# Designing a nanobody against a putative polysaccharide biosynthesis enzyme

The target was a putative enzyme of extracellular polysaccharide biosynthesis from Spirochaetaceae, possibly a single domain of it.

Target sequence: MIVHIVMWRLKPDLDDKQDALKHIIGALESLPGTVPQIRSFEVGAPNLSTSPAGFDVALYSRFDSLEDLDAYRVHPAHQKVAELIQSLVSERAVVDYQA

Starting nanobody (both chains are numbered sequentially): QVQLVESGGGLVQAGGSLRLSCAVSGRISDLNPMGWFRQAPGKEREFVATIQAFLGITLYADSVKGRFTISRDTAKNMVFLQMNSLKIEDTALYYCAVSNSYSLRGAGLTERYNYWGQGTQVTVSS

Modelled complex:
Amino acid sequence: MIVHIVMWRLKPDLDDKQDALKHIIGALESLPGTVPQIRSFEVGAPNLSTSPAGFDVALYSRFDSLEDLDAYRVHPAHQKVAELIQSLVSERAVVDYQA
Amino acid sequence: QVQLVESGGGLVQAGGSLRLSCAVSGRISDLNPMGWFRQAPGKEREFVATIQAFLGITLYADSVKGRFTISRDTAKNMVFLQMNSLKIEDTALYYCAVSNSYSLRGAGLTERYNYWGQGTQVTVSS
Repeated sequence: MIVHIVMWRLKPDLDDKQDALKHIIGALESLPGTVPQIRSFEVGAPNLSTSPAGFDVALYSRFDSLEDLDAYRVHPAHQKVAELIQSLVSERAVVDYQA
Repeated sequence: QVQLVESGGGLVQAGGSLRLSCAVSGRISDLNPMGWFRQAPGKEREFVATIQAFLGITLYADSVKGRFTISRDTAKNMVFLQMNSLKIEDTALYYCAVSNSYSLRGAGLTERYNYWGQGTQVTVSS
């Protein structure tokens, strides 16, 4: 089982950060059911007062194998979502591990 | 608040065509699945077609594949159903619907749709 965790920080100069967040979260949430290799997929944004600063969006995802993770990465739907996200974010952090 | 208004229904002979329109007021995005459902007298509401414009994905019920085409004009906030080769069995009240769930899993289920129009009647005569 492969765990793929990604965090993003929005660009500081966006006109409407809440609209950008909704668009990113919605685009990510459209991938389950479209990309068959996704085993589990959870998207979140900060909604607690536990940390004053951090990233704006987090993805927790699971795949059966590295082959499935690679199939996800190259899937046309994922590439379209990644393109949208790249246009709206200034920072991306990734952790991949075997569980 | 999202409101949906269907139009374009009417009486048509079998083999004919109709184009249904659904105007959406309120804020929705190209990520929201939008669909058409229909309900014939004495039957449950059934799935016809859905579209998710962001990914460009369309889904159709088997009974309408090849005859009906769903499309969306995101600039005008409208969704359409082009209905060709109409059959008597297509007679129903046609509903437009919008889902807040961006996943296409289960997009044919009425429970996945949060906003519904009042419906427009399509009657196909022999």

Every structure and outcome here reflects a computed picture of the interface, not a laboratory measurement.

Design 1. The first substitution was S103D, in the binder's CDR3. The starting sequence had no reliable placement on the target, so S103 had no contacts to assign. The variant was a better predicted binder and became the parent sequence. D103 only grazed target E29. Two acidic side chains would not attract each other, so this contact did not explain the gain.

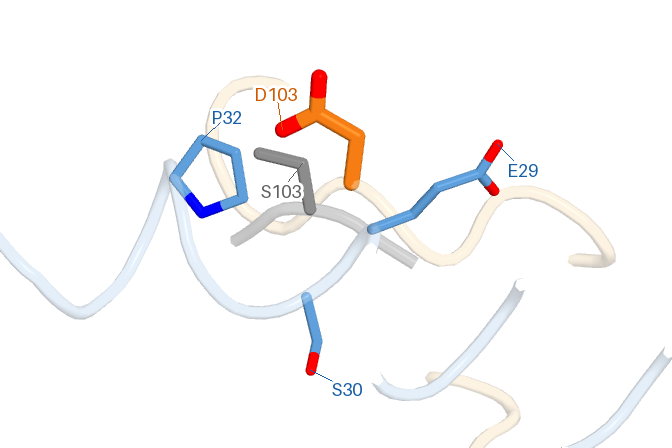
S103D near target E29, S30 and P32, with the old side chain in gray, the new one in orange and target residues in blue. Dashes in these pictures mark polar contacts in a single prediction; some don't hold up in repeat predictions, and the text doesn't count them.

Design 2. D103Y replaced that aspartate, with its light touch on target E29, by a large aromatic residue. The substitution was computed to be unfavorable, and D103 stayed. Y103 packed against target E29, binder S29 hydrogen-bonded to target H23, and binder Y102 met target K22. However, binder L31 left target G26, and binder R105 left target P32 and G33. The ring probably shifted the binder, trading away contacts with the target loop.

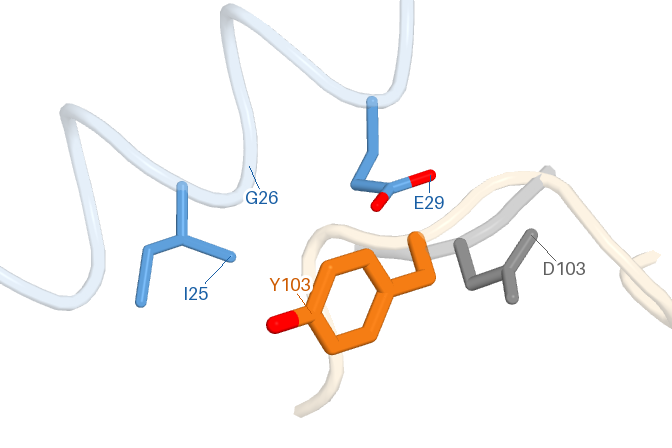
D103Y with target I25, G26 and E29, the old binder laid onto the new pose.

Design 3. L55V shortened a CDR2 leucine that lay against target T34, A77 and K80. The modelled interaction got weaker, and the leucine was kept. V55 reached only A77 of these, and binder R105 lost target G33. Leucine's extra length seemed necessary to span the gap between the target's loop and the helix carrying A77.

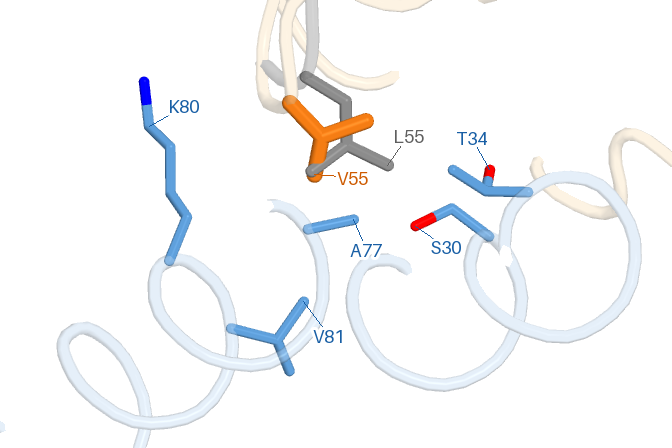
L55V among target S30, T34, A77, K80 and V81.

Design 4. R27G removed a CDR1 side chain that formed a salt bridge with target D19. It was predicted to be harmless but no help, so the parent sequence did not change. G27 made no persistent target contact. The salt bridge probably contributed little, as is common for ion pairs that water can reach.

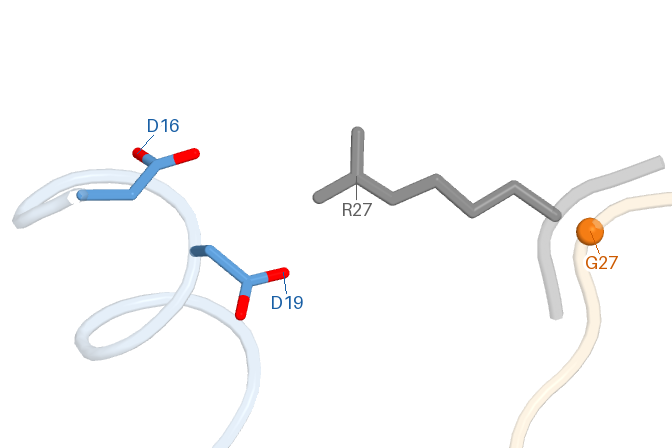
R27G beside target D16 and D19.

Design 5. Q52H put a histidine in CDR2, where the glutamine just brushed target S30. The modelled interface improved greatly, and H52 joined D103 in the parent sequence. H52 itself still made only slight contact with target S30, but binder Y102 and D103 now packed against that serine. Binder D30 also gained a hydrogen bond to target H23, while binder L55 lost target K80. The compact, rigid ring may have helped the surrounding loops settle around the serine.

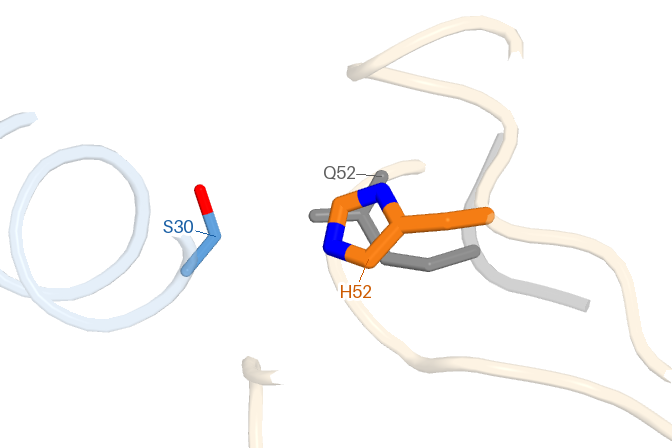
Q52H next to target S30.

Design 6. D103L exchanged the aspartate, now resting on target S30, for a nonpolar residue of similar shape. The result was a much poorer predicted binder and was set aside. L103 only skimmed target E29 and P32, and binder L55 also came off target S30. Shape alone apparently did not suffice, which suggested that the polar end of aspartate mattered.

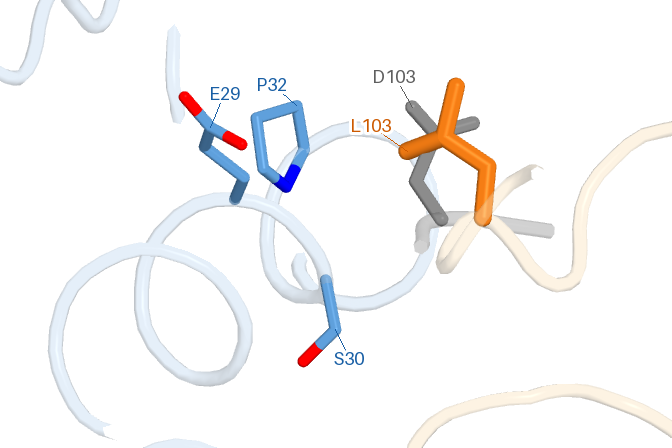
D103L with target E29, S30 and P32.

Design 7. D103S returned the original serine to the position that packed on target S30, this time with H52 present. The modelled interaction got weaker, so D103 was retained. S103 made a hydrogen bond to the backbone of target P32 in place of the packing on S30. Serine was polar, but perhaps too small to fill the site as aspartate did.

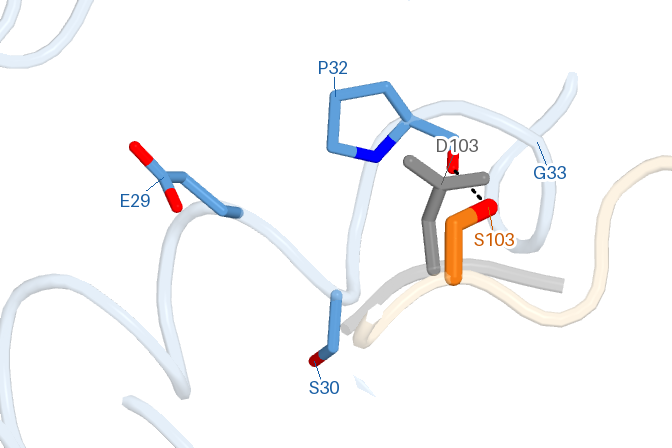
D103S with target E29, S30, P32 and G33.

Design 8. H52S placed a small hydroxyl side chain where the histidine lightly touched target S30. This was predicted to be very harmful, and H52 remained. The variant could no longer be placed reliably on the target. The histidine evidently did more than its slight contact implied, possibly by filling space that supported the neighboring loops.

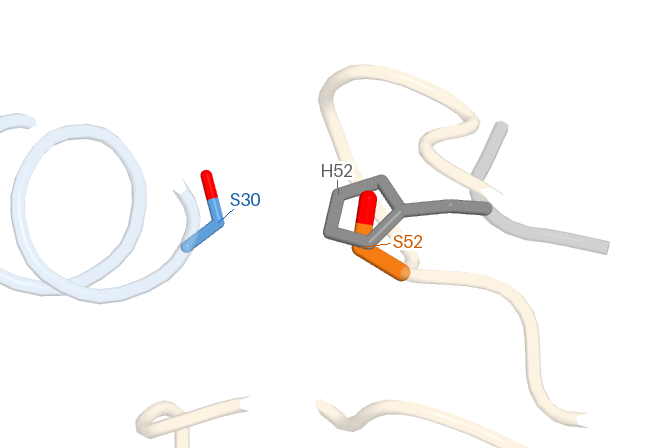
H52S at target S30.

Design 9. L104F enlarged a CDR3 residue that made marginal contact with target T34. The modelled interface deteriorated sharply, and the substitution was dropped. F104 still only grazed T34. Binder D103 gained a hydrogen bond to the backbone of target G33, but binder L55, Y102 and D103 all lost their packing on target S30. The added bulk probably displaced the loops without finding a surface of its own.

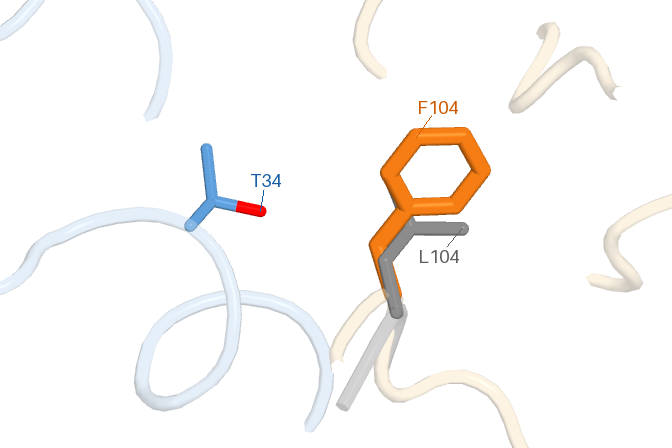
L104F beside target T34.

Design 10. D103Q offered a longer, neutral polar side chain in place of the aspartate on target S30. It was computed to be unfavorable, leaving the parent sequence as it was. Q103 packed on target S30 and P32 and hydrogen-bonded to the backbone of target E29. Meanwhile, binder L55 lost target S30 and binder R105 lost target P32. Glutamine seemed to gain its contacts at its neighbors' expense.

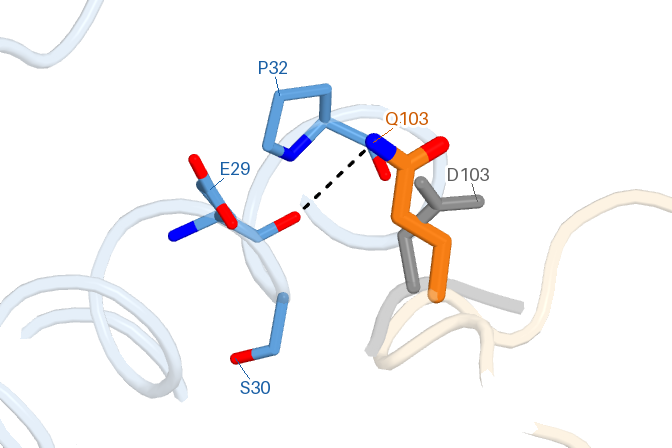
D103Q with target E29, S30 and P32.

Design 11. F54E introduced a negative charge in CDR2. The phenylalanine had packed against target A27, K80, V81 and L84, with its backbone hydrogen-bonded to K80. The variant was a far poorer predicted binder, and F54 was kept. No dependable binding pose emerged. Although target K80 offered an opposite charge, the patch was mostly hydrophobic, and a carboxylate there would probably give up its water for little return.

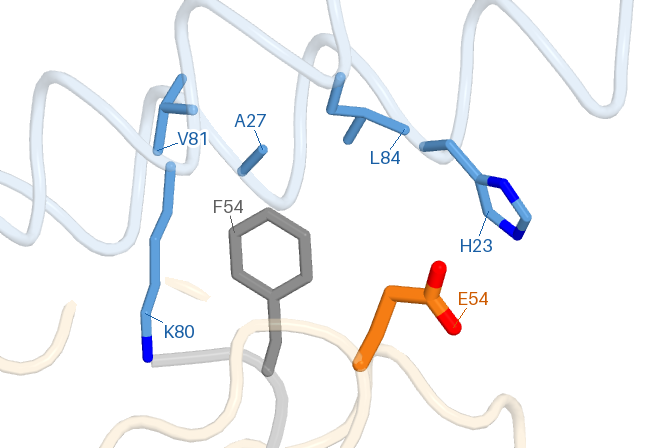
F54E among target H23, A27, K80, V81 and L84.

Design 12. L31V trimmed a CDR1 leucine that lay on target H23, G26 and A27. The predicted effect was neutral, and the valine was not adopted. V31 kept G26 and A27 but no longer reached H23. Binder H52 now packed on and hydrogen-bonded to target S30, and binder L55 gained target T34, while binder Y102 lost target S30. The gains and losses appeared to cancel.

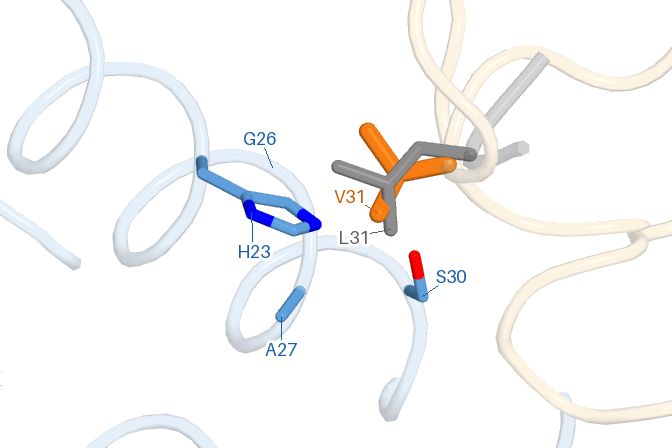
L31V against target H23, G26, A27 and S30.

Design 13. L31F put an aromatic ring in place of the same leucine on target H23, G26 and A27. It was predicted to be helpful and was carried forward with H52 and D103. F31 kept all of those partners. Binder H52 hydrogen-bonded to target S30, binder L55 gained target T34, and binder D103 gained target P32. The hydrogen bond from binder D30 to target H23 was lost, as was the packing of binder Y102 on target S30. Glycine and alanine leave a helix face open, and a flat ring probably covered it well.

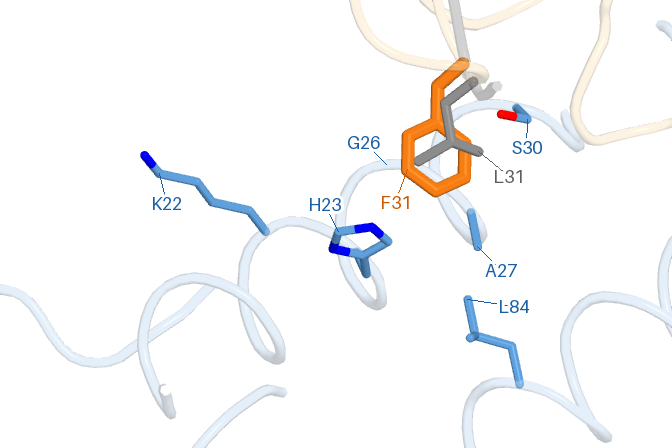
L31F with target K22, H23, G26, A27, S30 and L84.

Design 14. F31I replaced that ring on target H23, G26 and A27 with a branched aliphatic side chain. The modelled interaction got much weaker, and F31 stayed. I31 touched the same residues, and binder D30 regained its hydrogen bond to target H23. However, binder H52 lost its hydrogen bond to target S30, and binder L55 lost target S30 and T34. Isoleucine may have seated CDR2 less well. Branching alone was an unlikely cause, since valine had matched leucine.

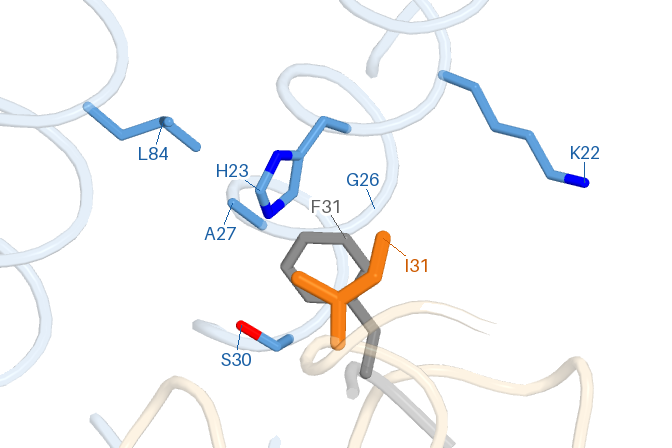
F31I with target K22, H23, G26, A27, S30 and L84.

Design 15. D103P put proline where the aspartate packed against target S30 and P32. This was computed to be strongly unfavorable and was not kept. The binder had no well-defined position on the target. Proline removes the polar group and restricts the backbone, and either change could have disturbed CDR3.

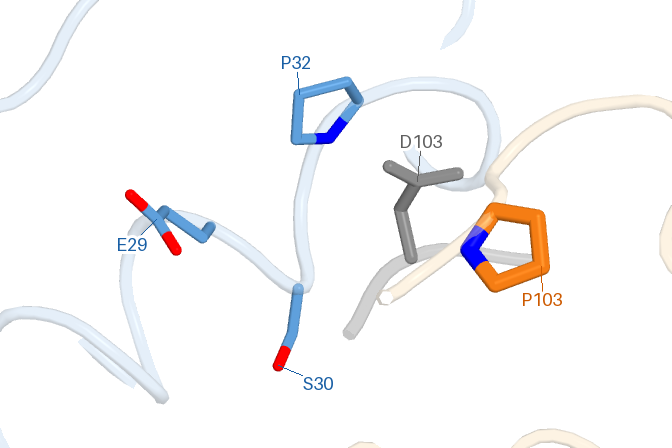
D103P with target E29, S30 and P32, the variant laid onto the earlier design's pose.

Design 16. Y102F removed the hydroxyl from a CDR3 tyrosine lying on target G26 and E29. The modelled interface was essentially unchanged, and the parent sequence kept Y102. F102 packed against the same residues, which suggested that the ring did the work and the hydroxyl was dispensable.

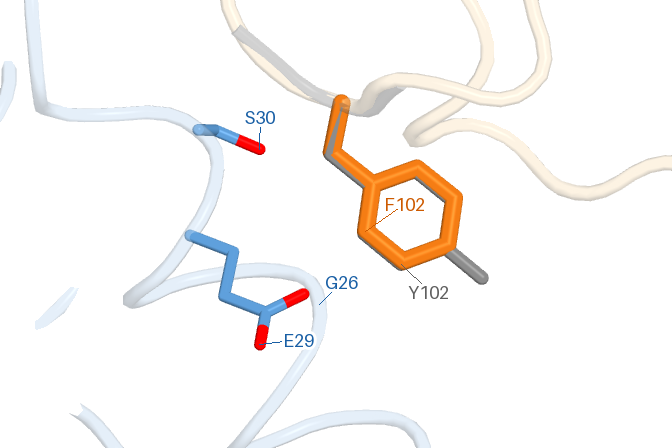
Y102F over target G26, E29 and S30.

Design 17. H52Y installed a larger ring in place of the histidine that hydrogen-bonded to target S30. The variant was a much poorer predicted binder, so H52 was retained. The prediction settled on no trustworthy pose. Tyrosine was probably too long for this space. Together with the glutamine and serine results, this pointed to a need for histidine's particular size and polar geometry.

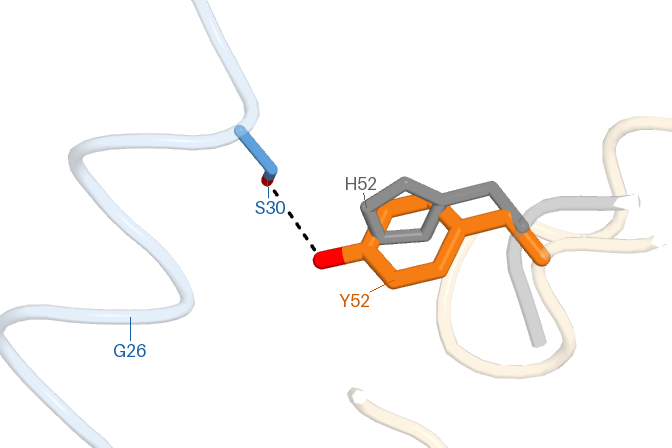
H52Y near target G26 and S30.

Design 18. F54K brought a positive charge to the position that packed on target A27, K80, V81 and L84 and made a backbone hydrogen bond to K80. It was predicted to be severely harmful, and F54 remained. As with glutamate, the binder could not be placed with confidence. Repulsion from target K80 may have contributed, but since both charges fared badly, the likelier cause was loss of the hydrophobic ring.

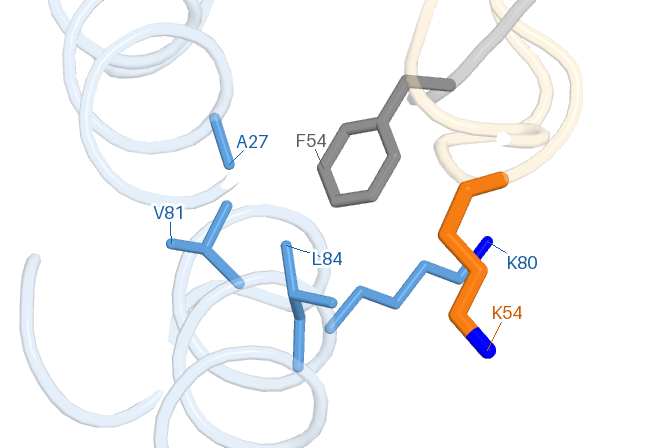
F54K among target A27, K80, V81 and L84.

Design 19. D103F substituted a nonpolar ring for the aspartate on target S30 and P32. The modelled interface deteriorated greatly, and D103 was kept. F103 packed on target P32 and G33 but not S30. Binder Y102 gained target S30, and the backbones of binder L104 and R105 hydrogen-bonded to target T34 and G33, respectively, while R105 lost target P32. The ring probably pushed CDR3 into a less suitable arrangement, although the contacts did not account for so large a decline.

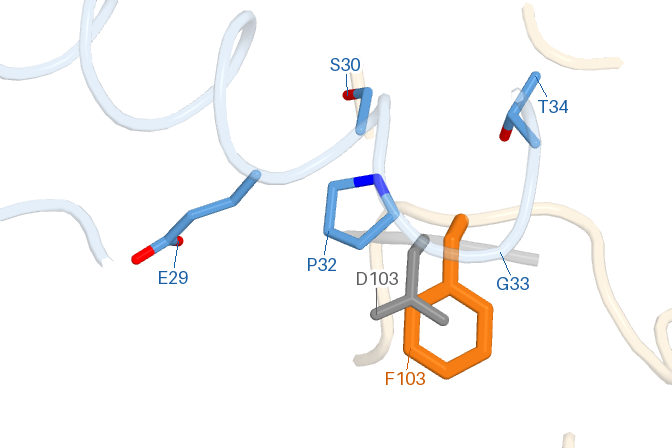
D103F with target E29, S30, P32, G33 and T34.

The best sequence overall was design 13, which combined S103D, Q52H and L31F. It was a far better predicted binder than the start, and its interface was modelled with confidence.

Final sequence: QVQLVESGGGLVQAGGSLRLSCAVSGRISDFNPMGWFRQAPGKEREFVATIHAFLGITLYADSVKGRFTISRDTAKNMVFLQMNSLKIEDTALYYCAVSNSYDLRGAGLTERYNYWGQGTQVTVSS

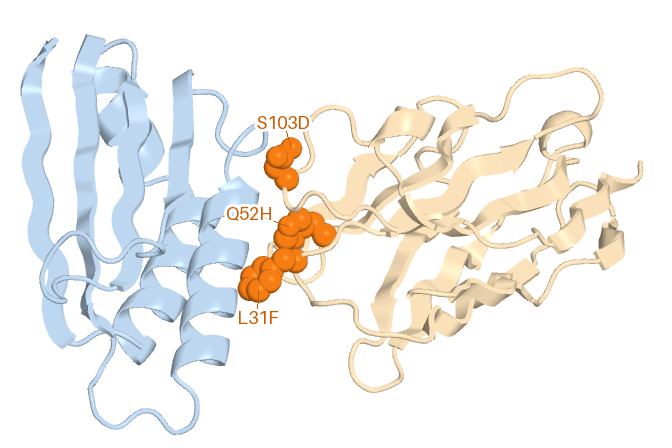
The whole final complex, with the target in pale blue, the binder in pale orange and the side chains that differ from the start as orange spheres.

Against this target, the predictions favored hydrophobic cover for the helices. Binder F54 occupied the patch formed by target A27, K80, V81 and L84, where neither charge was tolerated. Binder F31 lay on target H23, G26 and A27 and was preferred to the aliphatic residues tried. Binder L55 bridged target S30, T34 and A77, and it did better than the shorter valine. At binder position 102, either tyrosine or phenylalanine served against target G26 and E29.

Around target S30, the predictions favored compact polar side chains of just the right size: H52 to hydrogen-bond with the serine, and D103 to pack against it and target P32. Binder R105 and I57 covered the target loop from P32 to T34, though neither was varied. Binder R27 appeared dispensable when tested and ended up near the like charge of target K22. The substitutions to avoid were charges at binder position 54, a much smaller or larger residue at 52, extra bulk at 104, and nonpolar, aromatic or proline residues at 103. New hydrogen bonds elsewhere did not rescue designs that loosened the modelled packing around target S30 and P32.